# Designing an antibody Fv against a Lokiarchaeota PIN domain protein

Target, a PIN domain-containing protein from Candidatus Lokiarchaeota archaeon: MIILDISSAIHILNGNESLKNVIDKFGADKFGITSPTIFELYHGIYKLRYLKRKIPELNFENLLEDLEDFIKQLHVFSLNERAANLGAKIHMELKGKRQEIDVFDCLIAAIIITNGFKQIITRNQKHFEKIKELVLYTF

Starting Fv, with heavy (HC) and light (LC) chains each numbered sequentially: VH: QVQLQQSGDDLVKPGASVKLSCKASGYTSTKYFIDWIKQRPGQGLEWIGRISNDGSLIYYNEIFKGKATLTVDISSSTAYIQLSSLSSEDSAVYFCARPASGGGGLAYWGQGTSVTVSS VL: DIQMTQSPASLSASVGETVTITCRTSGDDNIELAWYQQKQGKSPQLLVYNDHNLADGVPSRFSGSGSVTQYTLKISSLQPEDFGNYYCQHTYFQLWTFGGGTKVEIK

Computed backbone of the complex, before any changes:
Amino acid sequence: MIILDISSAIHILNGNESLKNVIDKFGADKFGITSPTIFELYHGIYKLRYLKRKIPELNFENLLEDLEDFIKQLHVFSLNERAANLGAKIHMELKGKRQEIDVFDCLIAAIIITNGFKQIITRNQKHFEKIKELVLYTF
Amino acid sequence: QVQLQQSGDDLVKPGASVKLSCKASGYTSTKYFIDWIKQRPGQGLEWIGRISNDGSLIYYNEIFKGKATLTVDISSSTAYIQLSSLSSEDSAVYFCARPASGGGGLAYWGQGTSVTVSS
Amino acid sequence: DIQMTQSPASLSASVGETVTITCRTSGDDNIELAWYQQKQGKSPQLLVYNDHNLADGVPSRFSGSGSVTQYTLKISSLQPEDFGNYYCQHTYFQLWTFGGGTKVEIK
């Protein structure tokens, strides 16, 4: 199981890469996404609708369709109590070492670890390199 | 080798329509976007919109909604832009471009097509 | 709207100088940024993509940096072939926006 983080998923949803090409590059292994990443993806699309300039209705409909199709191709892993506890621990341990990373990145790492996985595809290697339980890939 | 070959320059009358083409070759990815960019003489770049090579996804800059229509002919790997109700402000060079597979930004650009709207 | 301001609009520099060009946005961590060079009468060429990555064949004297609200293109030790126009461009959920451009002229 290889998990896409916020940065790798955003890169695909921005139109700079396709999920099919990522799957082809890393082989036929199972690919997953976490609920904090899903939140950030929907949040970005709804920001265009409700806070930024009014985008064409066709663009908004196509963005939602593209996101739904993207998620359907992935295994979804949700934030639970064990992952929330571990994510808070990771965040505070790194902050205590002056190596703080974003809260959502800590939650993503915690979801991966508590599900017994270790492989992450990220474009923010500097953020995750401080979490020794993870094996980092990029594209 | 990826190449984008655009149609020839065009001189058109106000109020007419024009349809420009961009033929893609040498690309091995099964899905990609073709982007269209406008540049008026002596001015900067303005993104018009993009279309997937299978026509399933289309995104427009709001400014060009109703002005530009993007289409694709899958069998010939050719993207089209139709510009309607032409005025002097539509006189520009129109580029097609596309991202590299596995990368970001617009890595491949056509040579540009100059559209001149004569009075 | 996500606003983008590119500065300066023009600059003059000598061969061997180091220059920086800035793009400022209204701010979002989900923005991805690219830089392009355009010489007079030519198509734009990609220099930097994904904020920091050099495109193939681009000399190492070019570098991109920044995040969120401010991004810079740095050109170390300007060469005669580096004079021309430069554009930033950001991507946000299939929306692509170019900056106003920066003309780099020989001093």

Every structure and binding outcome described here was computed rather than measured.

## 1. HC S101T + HC G102L

Predicted affinity held level with these CDR-H3 mutations, so the starting design remained the reference. T101 rested against target N21, which serine had only grazed. L102 kept the backbone hydrogen bond to target E17 and added contacts with V22, K25 and F139, but the extra surface brought no net benefit.

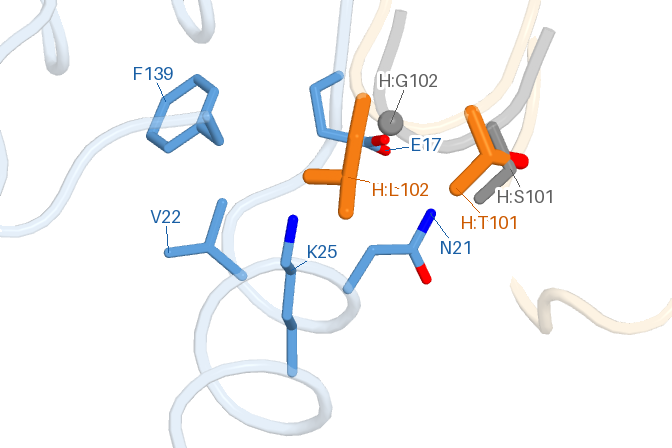
HC S101T + HC G102L near target E17, N21, V22, K25 and F139, with old side chains gray, new ones orange and target residues blue. In every panel, a dashed line is a polar contact in that particular model; the text goes by what most predictions agree on, which may be fewer bonds.

## 2. LC E32S + LC Q94L

Predicted affinity fell sharply, and the complex could not be modelled reliably. In CDR-L1, E32 had hydrogen-bonded to target H11, N14 and N16 and formed a salt bridge with R123, a network serine is probably too short to span. Leucine also removed the amide of Q94, beside target N14 and L63. Either loss could have been responsible.

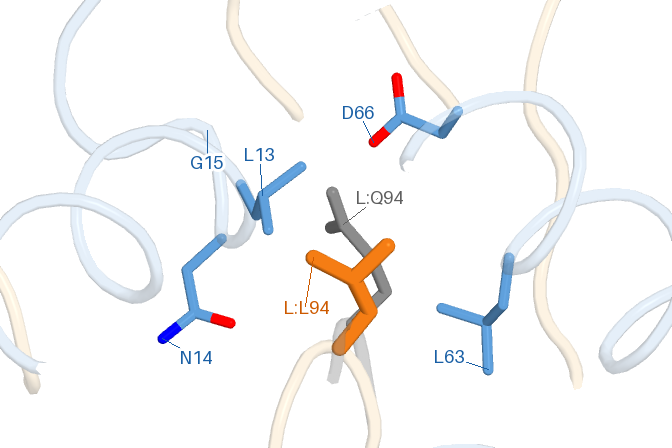
LC Q94L with target L13, N14, G15, L63 and D66.

## 3. HC G103M + LC D51E

This pair raised predicted affinity and became the reference. In CDR-L2, D51 had made no consistent contact, whereas E51, longer by a methylene, reached target R123 to form a salt bridge. HC M103 only brushed target N16, while nearby S101 gained a hydrogen bond to target E17. The salt bridge was a plausible, though unisolated, cause.

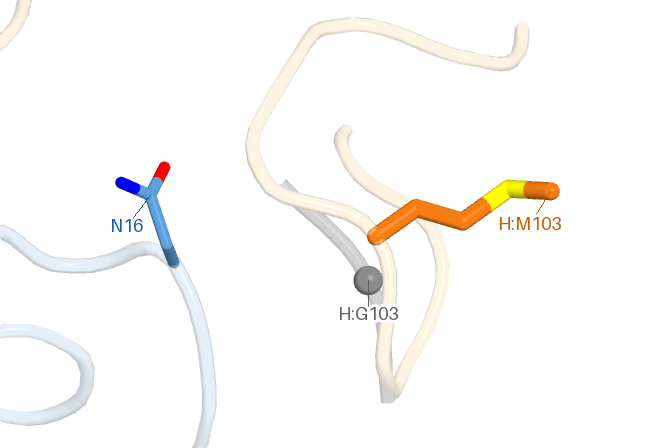
HC G103M beside target N16.

## 4. HC L57K + LC E32Y

Predicted affinity was essentially unchanged, and the reference stood. In CDR-H2, K57 preserved leucine's contacts with target N62 and D66 and added salt bridges to E65 and D66. LC Y32 exchanged glutamate's polar network for packing against target H11 and R123 and a hydrogen bond to the S7 backbone. Gains and losses may have cancelled.

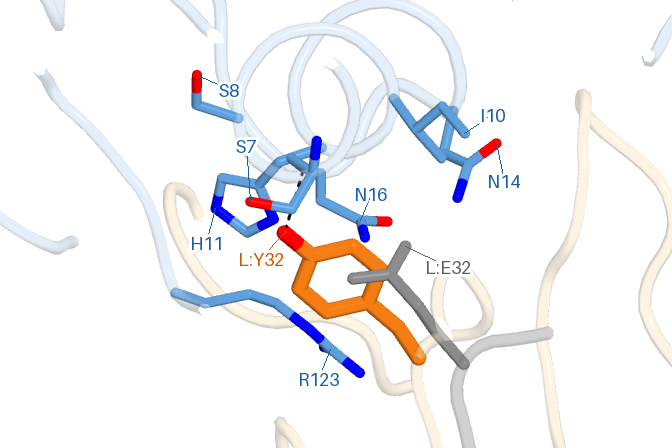
LC E32Y among target S7, S8, I10, H11, N14, N16 and R123.

## 5. HC K31S + HC G105Y

A large fall in predicted affinity followed. S31 in CDR-H1 lost only a marginal contact with target S18, and Y105, like glycine, scarcely met target N16. However, HC S101 lost its hydrogen bonds to target E17 and N21, suggesting that replacing the flexible glycine had disturbed CDR-H3.

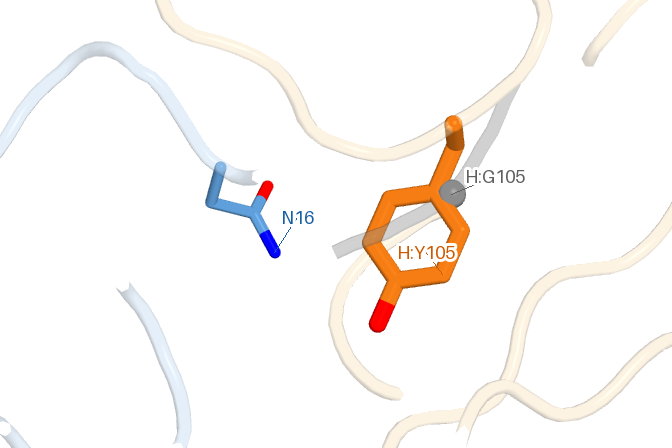
HC G105Y near target N16.

## 6. LC E51D + LC Y92L

Predicted affinity fell. Restoring aspartate removed the salt bridge to target R123. In CDR-L3, L92 still lay against target L48 but lacked tyrosine's hydrogen bond to the G44 backbone. HC L57 also lost contact with target N62 and D66, so the effects extended across the interface.

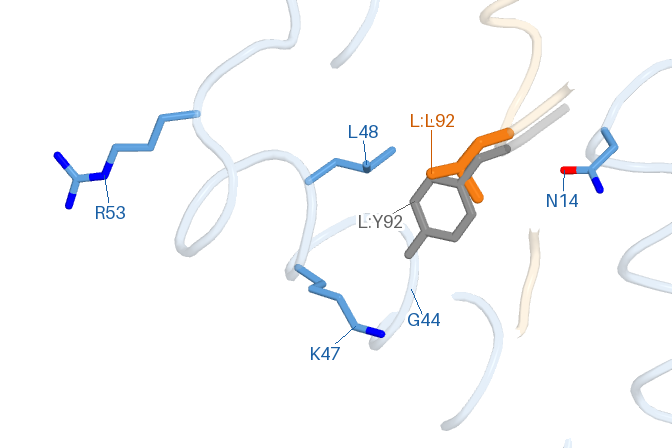
LC Y92L with target N14, G44, K47, L48 and R53.

## 7. HC G104K + LC L95I

These mutations lowered predicted affinity steeply. Glycine had only skimmed target H11, whereas K104 pressed against it and hydrogen-bonded to its backbone. Meanwhile, LC E32 lost its packing with that histidine, perhaps crowded out by lysine. LC I95 added only a faint contact with target N59.

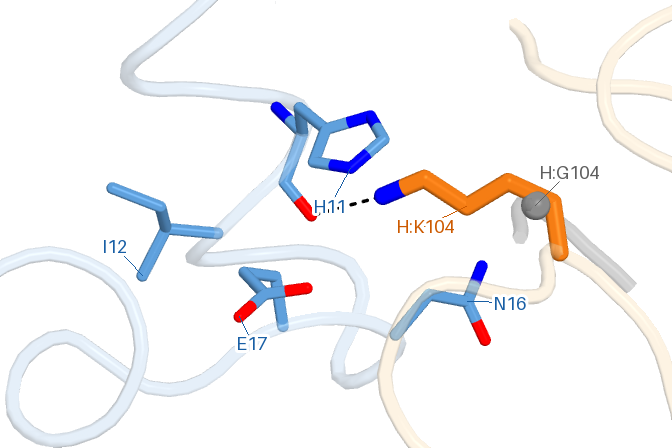
HC G104K beside target H11, I12, N16 and E17.

## 8. HC T30G + HC Y59D

Predicted affinity dropped severely, with no dependable binding geometry. T30 had been peripheral, but Y59 in CDR-H2 had covered target N59, N62 and L63 and hydrogen-bonded to the N62 backbone. Aspartate would remove that broad surface and place negative charge near target D66, making it the likelier cause.

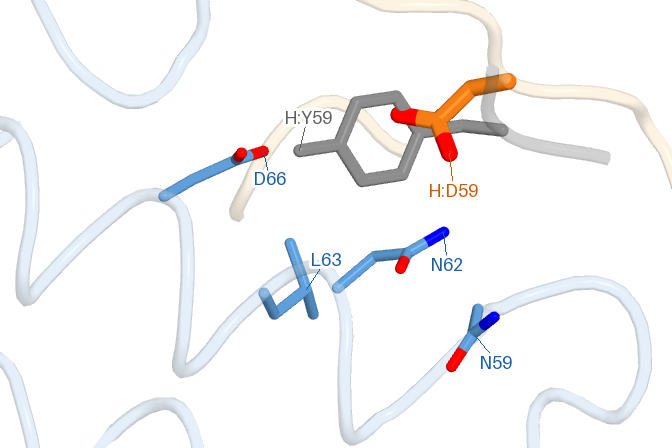
HC Y59D with target N59, N62, L63 and D66.

## 9. HC Y59L + LC E32R

The variant showed a large fall in predicted affinity. HC L59 retained contact with target N59 and L63 but not N62. LC R32 abandoned glutamate's hydrogen bonds and brought positive charge close to target R123, which also lost its salt bridge with LC E51. Repulsion probably compounded the reduced packing.

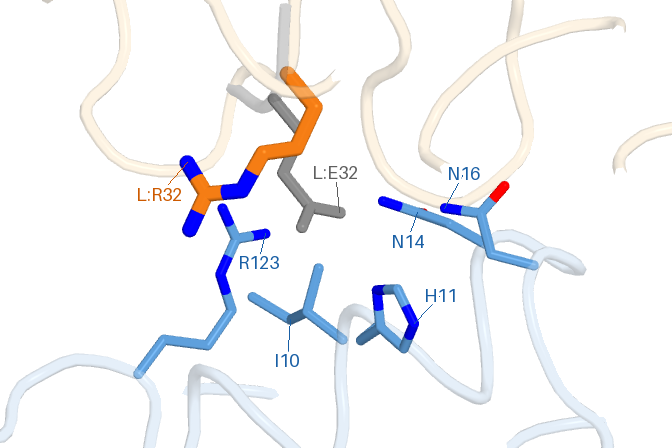
LC E32R among target I10, H11, N14, N16 and R123.

## 10. HC Y59R + HC G105P

Predicted affinity fell far below the reference, and no trustworthy complex emerged. Arginine was presumably a poor substitute for the aromatic ring over target N59, N62 and L63. Proline may also have denied CDR-H3 a conformation available to glycine.

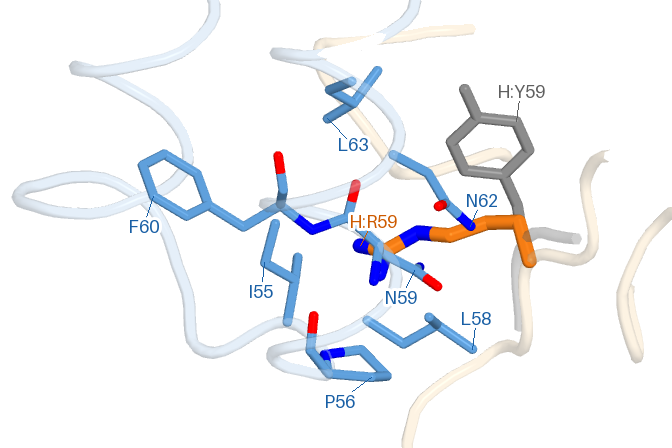
HC Y59R, laid onto the reference pose, with target I55, P56, L58, N59, F60, N62 and L63.

## 11. HC L57R + LC F93L

Predicted affinity rose, making this variant the reference. Where leucine had offered only packing, HC R57 formed salt bridges with target E65, D66 and D69, an acidic helical face well suited to its long, positive side chain. In CDR-L3, L93 kept the backbone hydrogen bond to target N14 and contacts with G44 and I45, trading I10 and L63 for L48.

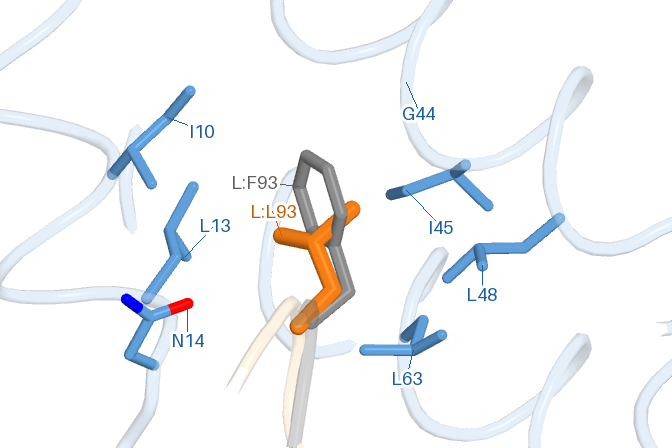
LC F93L among target I10, L13, N14, G44, I45, L48 and L63.

## 12. LC L93K + LC Q94L

Here predicted affinity plunged. K93 lost leucine's close fit against target G44, I45 and L48 and its backbone hydrogen bond to N14, probably because this nonpolar pocket accommodates charge poorly. L94 still contacted target L63, but it could not be cleared of blame, having also featured in variant 2.

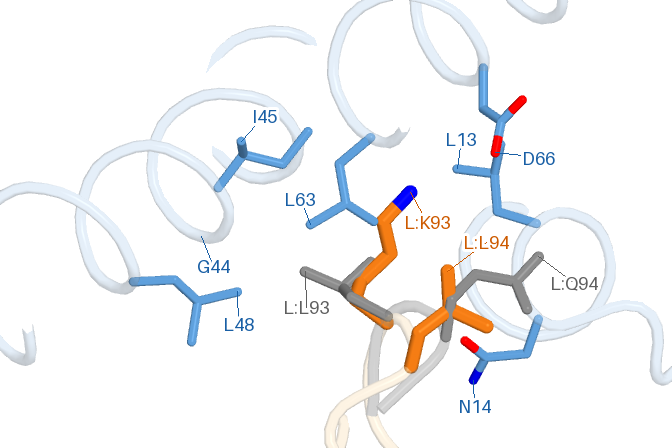
LC L93K + LC Q94L with target L13, N14, G44, I45, L48, L63 and D66.

## 13. HC G104E + LC G27R

The result was a fall in predicted affinity. HC E104 gained contact with target N14 and a hydrogen bond to N16, but HC S101 lost its bond to target N21. LC R27 only grazed target K47. As in variant 7, a side chain at HC 104 may have gained contacts at its neighbors' expense.

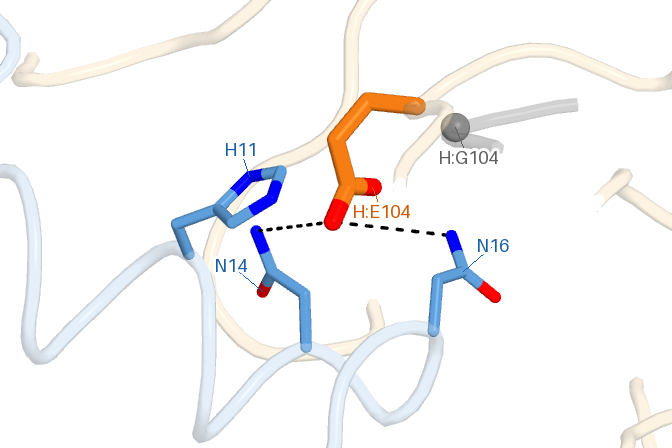
HC G104E beside target H11, N14 and N16.

## 14. LC T91S + LC W96F

With these CDR-L3 mutations, predicted affinity rose and the reference was replaced. Both new residues touched target N14 only lightly, so their own contacts did not explain the gain. Elsewhere, LC N30 met target I6, LC Y92 met target I10, and the LC Q94 backbone hydrogen-bonded to target N14. Smaller side chains may have let the loops settle more closely.

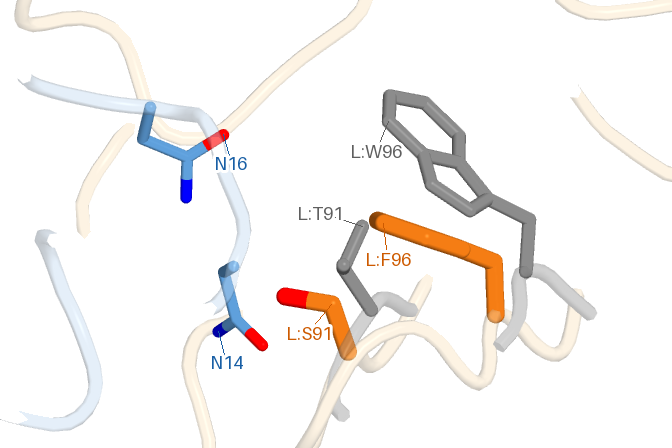
LC T91S + LC W96F near target N14 and N16.

## 15. LC I31G + LC E32Y

Predicted affinity rose, and the variant became the reference. Isoleucine had hardly reached target R123, but G31 hydrogen-bonded to it through the backbone. Y32 gave up glutamate's salt bridge, yet lay against target I10, H11, N16 and R123 and hydrogen-bonded to H11 and R123. Since the same tyrosine had accompanied no gain in variant 4, it may have needed the adjacent glycine or the intervening mutations.

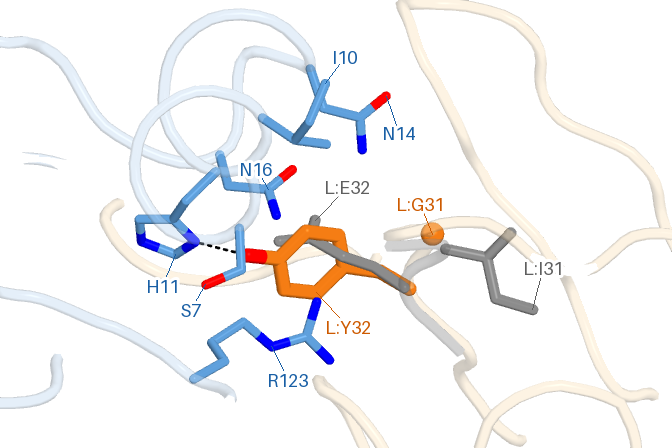
LC I31G + LC E32Y with target S7, I10, H11, N14, N16 and R123.

## The final design

Variant 15 was the best overall, with a confidently modelled interface and predicted affinity far above the start. It carried HC L57R + G103M and LC I31G + E32Y + D51E + T91S + F93L + W96F.

Final sequence: VH: QVQLQQSGDDLVKPGASVKLSCKASGYTSTKYFIDWIKQRPGQGLEWIGRISNDGSRIYYNEIFKGKATLTVDISSSTAYIQLSSLSSEDSAVYFCARPASGMGGLAYWGQGTSVTVSS VL: DIQMTQSPASLSASVGETVTITCRTSGDDNGYLAWYQQKQGKSPQLLVYNEHNLADGVPSRFSGSGSVTQYTLKISSLQPEDFGNYYCQHSYLQLFTFGGGTKVEIK

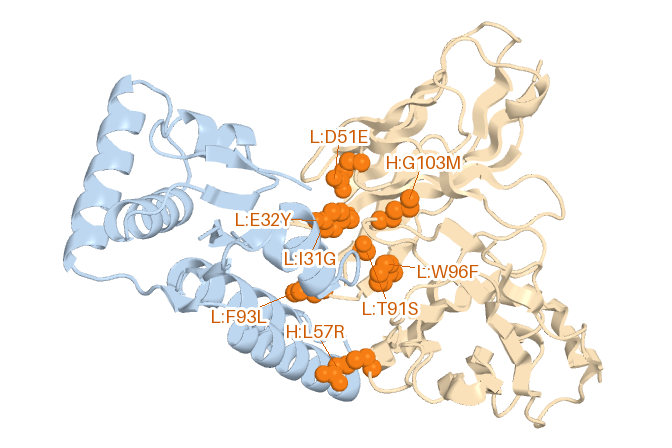
The final complex, with the target pale blue, the binder pale orange and side chains differing from the start as orange spheres.

## What the target wants

Mutations were always paired, so individual preferences remain inferences. Along the target helix bearing N59 to D69, the predictions favor arginine at HC 57 facing E65, D66 and D69, and tyrosine at HC 59 covering N59, N62 and L63. The pocket lined by target I10, G44, I45 and L48 suits a hydrophobic residue such as leucine at LC 93, flanked by tyrosine at 92 and glutamine at 94.

Around target H11 and R123, the favored combination is LC G31, Y32 and E51, supplying a backbone hydrogen bond, an aromatic surface and a complementary charge. Near target N14, the models prefer the smaller LC S91 and F96.

The predictions argue against positive charge beside target R123, lysine in the nonpolar pocket, and replacing HC Y59 or LC Q94. They also favor keeping glycine at HC 104 and 105, where every variant carrying a replacement lowered predicted affinity, even when it added contacts.